Researcher: The target is a bacterial FAS1 domain-containing protein: MSTLRNLLVLTAGGLIATAPVIAQPQSAAPSRTIVENASATPSLSTLVSAVKAAGLVETLSGPGPFTVFAPADPAFSALPAGTVDTLLKPENKGQLTSVLTYHVVPGRVTAQNLMQQIKTGGGTATLKTVQGAELKASLSGNSVVITDAAGGTATVTTADVQNRNGIVHVIDKVLMPM

The starting design is a 71-residue minibinder: DLFEEIIRIIRRFFRRFQNMSPEAFERFQKLRFRYMARYLILENSGASDEELREIIEEMEAEFEELLEEAQ

Predicted starting complex, target first:
Amino acid sequence: MSTLRNLLVLTAGGLIATAPVIAQPQSAAPSRTIVENASATPSLSTLVSAVKAAGLVETLSGPGPFTVFAPADPAFSALPAGTVDTLLKPENKGQLTSVLTYHVVPGRVTAQNLMQQIKTGGGTATLKTVQGAELKASLSGNSVVITDAAGGTATVTTADVQNRNGIVHVIDKVLMPM
Amino acid sequence: DLFEEIIRIIRRFFRRFQNMSPEAFERFQKLRFRYMARYLILENSGASDEELREIIEEMEAEFEELLEEAQ
């Protein structure tokens, strides 16, 4: 009786001791890109349509890393009537691309990174966008607020959505580069 | 200022490419993203002005090459 129990314990212990936890690198890397995750998110459907219309799907599916401030559908609905339809016209692809790339910051910028940068910057952090114009980040209460070049403000409503190639912060207003 | 310089160059080529074929415009957008991301990552890491200028020069050369390919 004790010999069989001891043999089973040794076998189980030996097998467990040799199993490397290979999942630690894999568990830190989400499986879906920003575009894949956004495409599966109903509240980001307008953003996805805009990314497709601008021809940026493959570019934003690249290795990055990227941080995207993603306006939810209500943010697009708050624009003047017909604005989204106008931006989606083929002749406005340059303007659409400018607006979309203004929402993209290189690197993985977490909400914690933003809060640290805001603190270090005396209440404001400056973010250089892939479009070239800057964003300002600040705090309003416990919320991160993004100020665009036009002086408009957007609040981060869902922070730190992890993706294979970056981070998404969902915002409640479309950012305008001017 | 090198940041203003890279933006000025990108803006100049953007105007050239936005009226070309969709394929040429998409290739330009891929290059633009890659070079701007490289520039900003290295700038944030403390790269020298010489290193950053090399990135700008390489970017401009690739844009010119793409223009020649696109006619």

Which site are we discussing?

Modeller: A target surface made of helical residues, including Ala54, Lys93, Gly94, Thr97 and Thr101, strand residues such as Phe66, Pro106, Lys128 and Gly132, and loops carrying Gly55, Val130 and Gln131. The starting binder has no reliable placement on the target. All structures and outcomes here are computed predictions, with no laboratory measurement behind them.

Researcher: Label the first step, binder mutation Arg32Ser, as a gain, a loss or neutral for binding.

Modeller: A predicted loss. A long, positive side chain on helix 2 becomes short and polar. Neither version is placed with confidence, so contacts cannot explain the result. The starting design remains the running best.

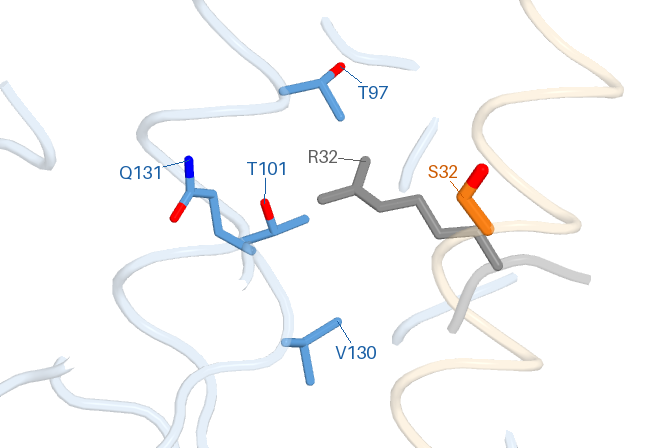
Arg32Ser, with the old side chain gray, the new one orange, and target Thr97, Thr101, Val130 and Gln131 blue. Throughout, dashed lines are the polar contacts of just the one model drawn; the text counts only contacts that most of the models share.

Researcher: Does Phe33Ala improve binding, or is it a liability?

Modeller: It greatly improves predicted binding and is carried forward. The binder now takes a definite position, with Ala33 on helix 2 just grazing target Thr97, Thr101 and Val130. Alanine offers little contact itself, so the likely benefit is removing a ring that leaves the helix no room to approach.

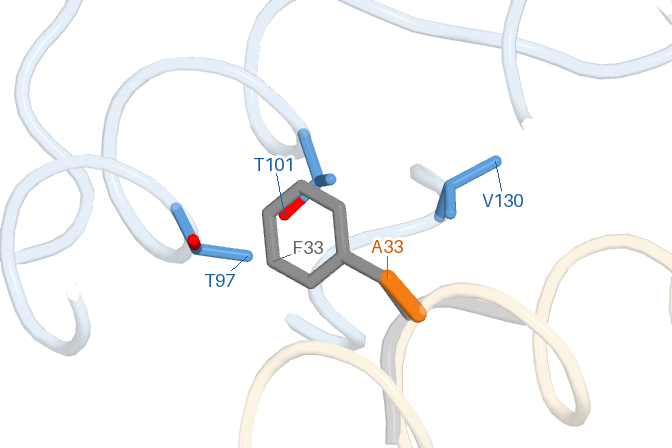
Phe33Ala near target Thr97, Thr101 and Val130, with the old binder laid onto the new pose.

Researcher: Is the Phe3Tyr variant a weaker or stronger partner for the target?

Modeller: Stronger, by prediction, and it becomes the running best. Either ring on helix 1 rests against target Lys128, but tyrosine also hydrogen-bonds to the target's Gly132 backbone. Its added hydroxyl may account for the gain, which comes despite binder Leu40 losing contact with target Val130.

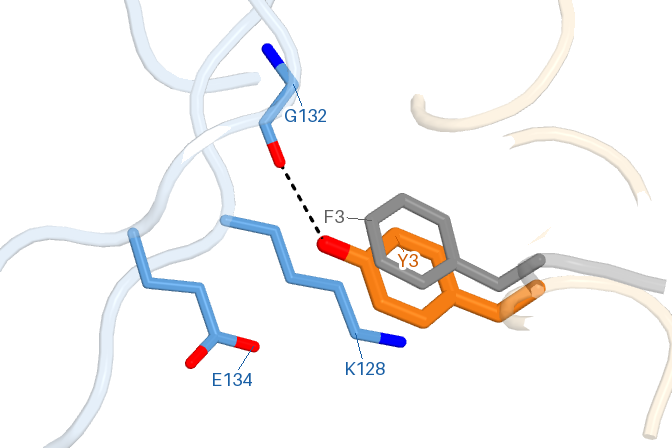
Phe3Tyr with target Lys128, Gly132 and Glu134.

Researcher: Judge Leu40Asn: does binding drop?

Modeller: Yes, predicted binding drops sharply, so leucine stays. From helix 2 it lies against target Pro106 and Lys128, whereas the asparagine variant has no dependable placement. A polar amide probably suits the proline ring and lysine's hydrocarbon stem poorly.

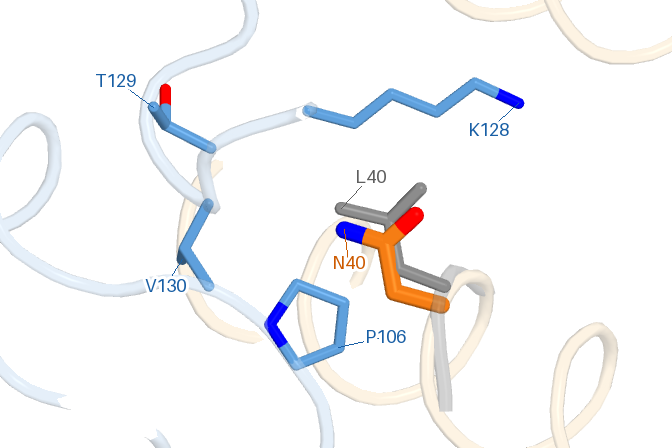
Leu40Asn laid onto the earlier design's pose, beside target Pro106, Lys128, Thr129 and Val130.

Researcher: How does Glu26Tyr compare with the running best in affinity?

Modeller: It is predicted to outperform it by far, and is kept. Glutamate at this helix 2 position touches only target Lys93. Tyrosine fits against target Ala54, Lys93 and Gly94 and hydrogen-bonds to the Ala54 backbone, plausibly tying two stretches of the target to one ring. Binder Asn44 also gains contact with target Pro106.

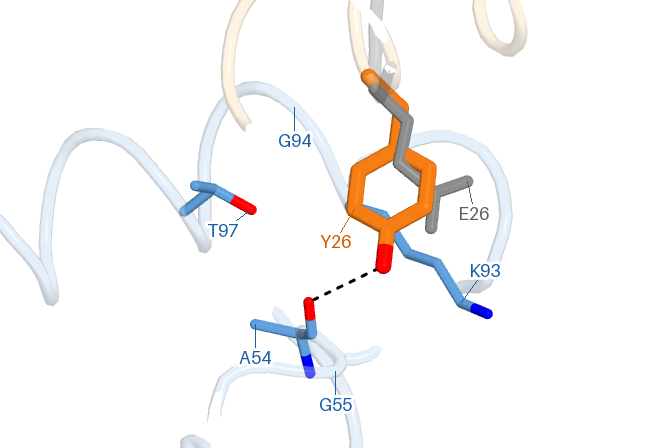
Glu26Tyr among target Ala54, Gly55, Lys93, Gly94 and Thr97.

Researcher: Is Leu40Gly a gain, a loss or neutral?

Modeller: About neutral for predicted binding, and the running best keeps leucine. Glycine gives up the packing against target Pro106 and Lys128, merely brushing the proline, and binder Asn44 loses its Pro106 contact too. Those contacts seem dispensable, suggesting that asparagine's problem is what it introduces.

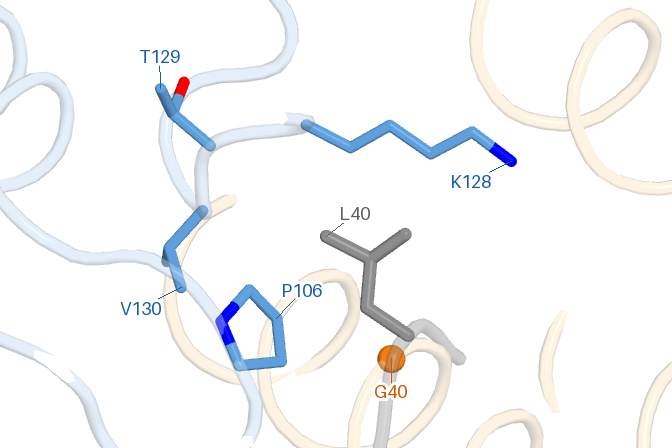
Leu40Gly with target Pro106, Lys128, Thr129 and Val130.

Researcher: Does Ala37Gln help binding, or is it a liability?

Modeller: It's a severe predicted liability, so alanine stays. Alanine on helix 2 meets target Val130, and glutamine additionally reaches Phe66. Binder Ala33 and Met36 gain contacts too. However, binder Gln29 and Arg32 lose their hydrogen bonds to target Gly94 and Thr101, respectively, and binder Ile41 leaves target Gly64. The larger side chain may shift how the helix sits.

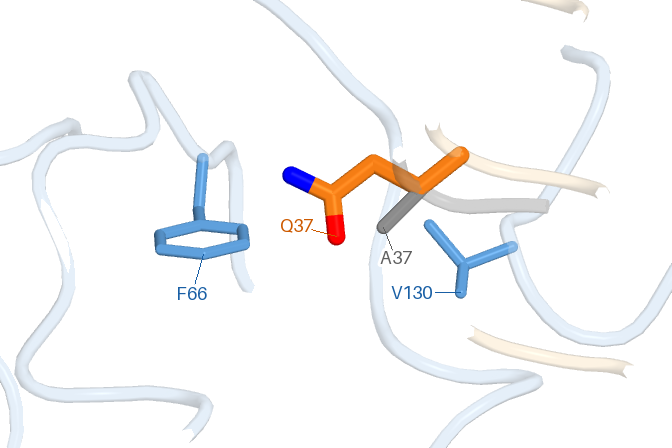
Ala37Gln beside target Phe66 and Val130.

Researcher: Does Phe25Val make a weaker or stronger partner?

Modeller: Apparently neither, in the prediction, and it is not adopted. Phenylalanine on helix 2 covers target Gly94, which the smaller valine scarcely reaches. Binder Gln29 also loses its hydrogen bond to that glycine's backbone, so neither the ring nor that bond looks essential.

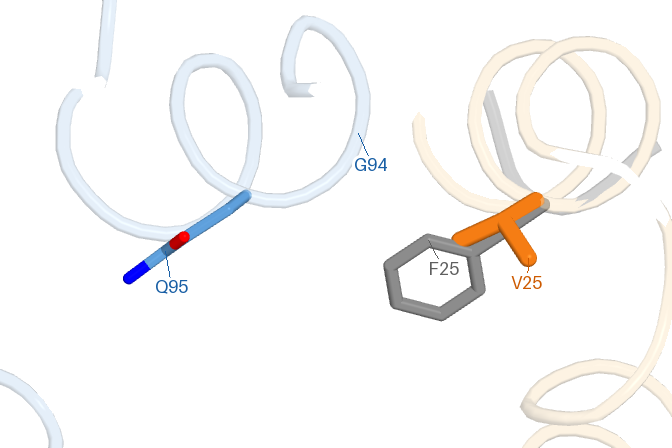
Phe25Val beside target Gly94 and Gln95.

Researcher: Judge Leu40Asn now that the binder carries Tyr26: does binding drop?

Modeller: Yes, computed binding falls steeply, and the mutation is discarded. With leucine against target Pro106 and Lys128, the binder has a definite position; with asparagine, that position is again uncertain. Tyr26 evidently cannot compensate for an amide that may shed water here without finding a bonding partner.

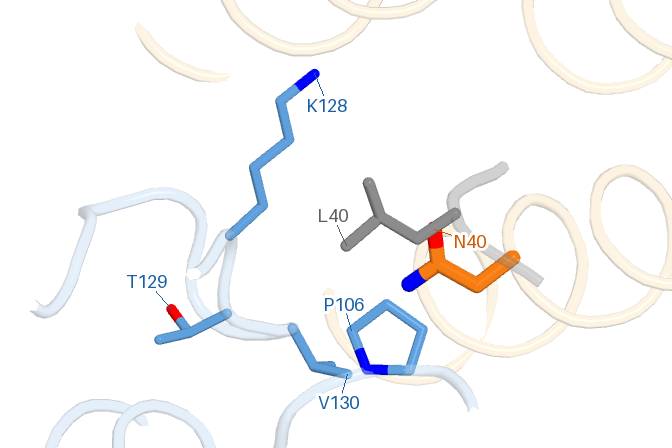
Leu40Asn with target Pro106, Lys128, Thr129 and Val130.

Researcher: How does the affinity of Glu43Leu compare with the running best?

Modeller: It falls short in the prediction, so glutamate stays. Glu43 on helix 2 forms a salt bridge with target Lys128, which uncharged leucine only skims. Binder Asn44 loses target Pro106, while binder Ala33 gains packing against target Thr101. The missing charge pair is the likeliest cause.

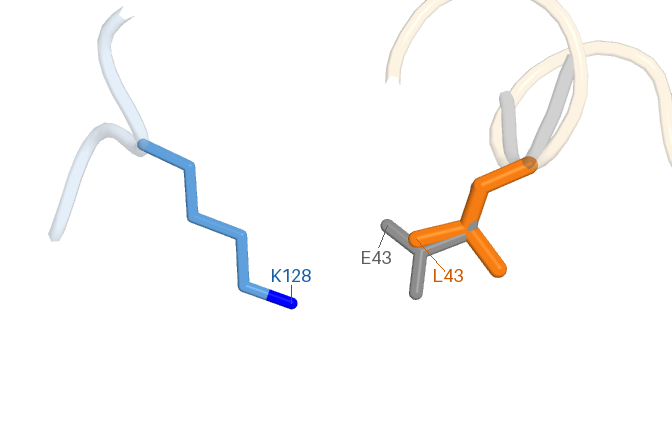
Glu43Leu beside target Lys128.

Researcher: Label Tyr3Lys as a gain, a loss or neutral.

Modeller: A large predicted loss, and tyrosine is retained. The new lysine still touches target Lys128, but binder Leu40 loses its packing there and binder Glu43 its salt bridge. Binder Ile7 also parts from target Gly132. Replacing a ring with a positive charge may unsettle the likewise positive Lys128.

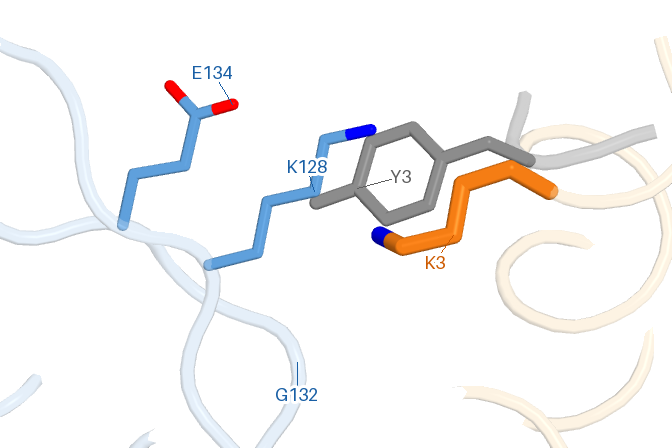
Tyr3Lys with target Lys128, Gly132 and Glu134.

Researcher: Is Tyr26Val an improvement or a liability?

Modeller: A major liability for modelled binding, so it is set aside. Valine keeps contact with target Lys93 but loses Ala54 and Gly94, including the Ala54 hydrogen bond. Binder Lys30 also loses its bond to the target's Gly55 backbone. Like glutamate, valine seems unable to span the surface that tyrosine's ring and hydroxyl cover.

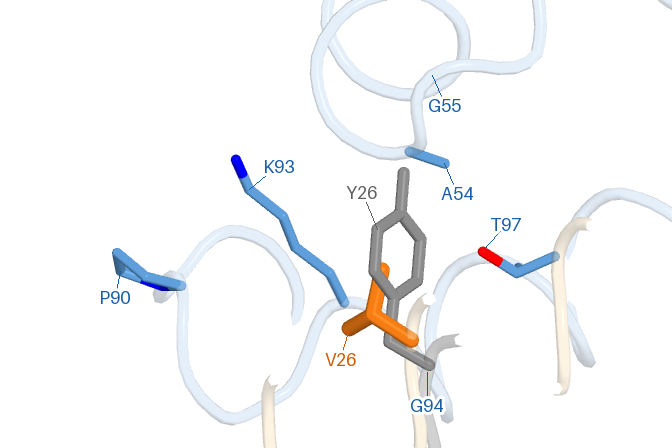
Tyr26Val among target Ala54, Gly55, Pro90, Lys93, Gly94 and Thr97.

Researcher: Is the Arg32Met variant a weaker or stronger partner?

Modeller: Much weaker, the prediction indicates, so arginine stays. It hydrogen-bonds to target Thr101 and the backbones of Val130 and Gln131. Methionine preserves only the packing against Gln131, and binder Asn44 loses target Pro106. Arginine's long reach and hydrogen-bond donors probably both matter, which would also fit the serine result.

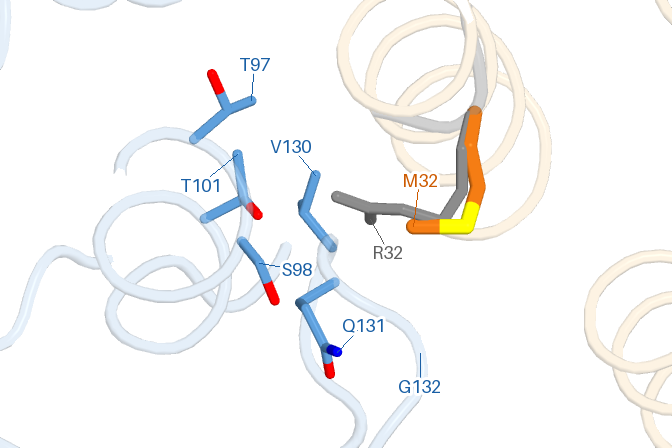
Arg32Met with target Thr97, Ser98, Thr101, Val130, Gln131 and Gly132.

Researcher: Judge Leu40Ile: does binding drop?

Modeller: Yes, predicted binding drops heavily, and leucine remains. Isoleucine still meets target Pro106 and Lys128, and binder Ala33 and Ile41 gain contacts. Yet binder Arg32 loses its hydrogen bonds to target Thr101 and Val130, and binder Gln29 its bond to target Gly94. Since glycine is tolerated, branching close to the backbone may be what displaces the helix.

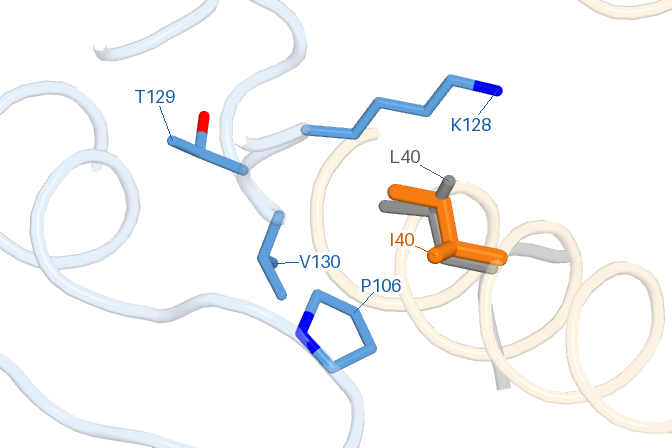
Leu40Ile with target Pro106, Lys128, Thr129 and Val130.

Researcher: How does Tyr3Met compare with the running best in affinity?

Modeller: It is predicted to fall far short, and is not kept. Methionine, like tyrosine, lies against target Lys128. Binder Ala33 gains target Thr101, and binder Asn44 loses target Pro106. These small changes don't explain so large a loss, though the results at position 3 together suggest a preference for an aromatic ring.

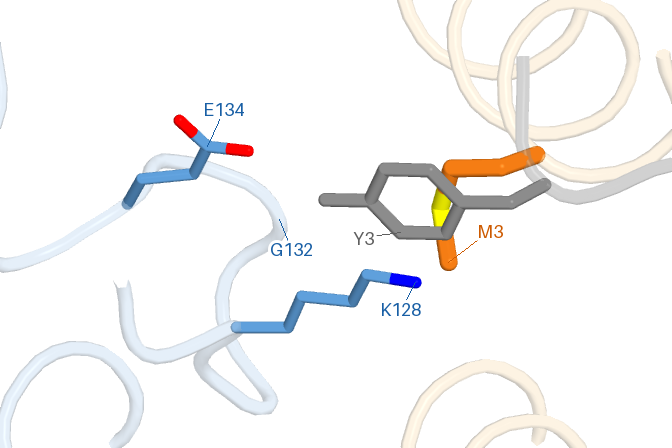
Tyr3Met with target Lys128, Gly132 and Glu134.

Researcher: Which design is best overall?

Modeller: Phe3Tyr+Glu26Tyr+Phe33Ala, which has a confidently modelled interface and far better predicted binding than the start: DLYEEIIRIIRRFFRRFQNMSPEAFYRFQKLRARYMARYLILENSGASDEELREIIEEMEAEFEELLEEAQ

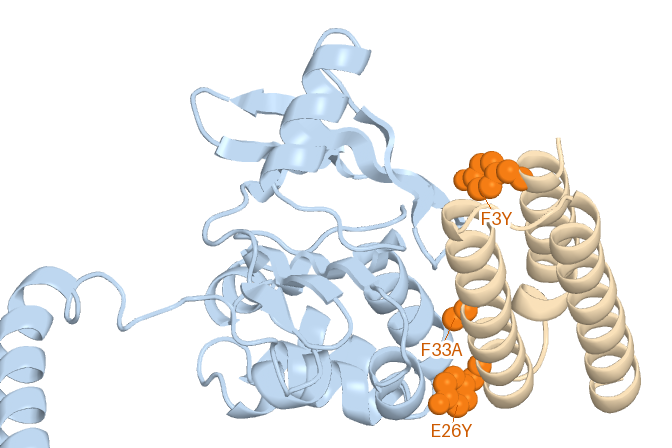
The whole final complex, with the target pale blue, the binder pale orange, and the side chains of Phe3Tyr+Glu26Tyr+Phe33Ala as orange spheres.

Researcher: What does this target want from a binder?

Modeller: The predictions favor a closely seated helix 2, with binder Tyr26 spanning target Ala54, Lys93 and Gly94, and binder Arg32 bonding to target Thr101 and the Val130 and Gln131 backbones. Beside target Lys128, they favor an aromatic ring at binder position 3, preferably tyrosine, and a negative charge at 43.

They also favor small alanines at binder positions 33 and 37, facing target Val130. Binder position 25 tolerates valine, while 40 accepts leucine or glycine but neither asparagine nor isoleucine. Mutations that add packing at the expense of Arg32's hydrogen bonds look best avoided.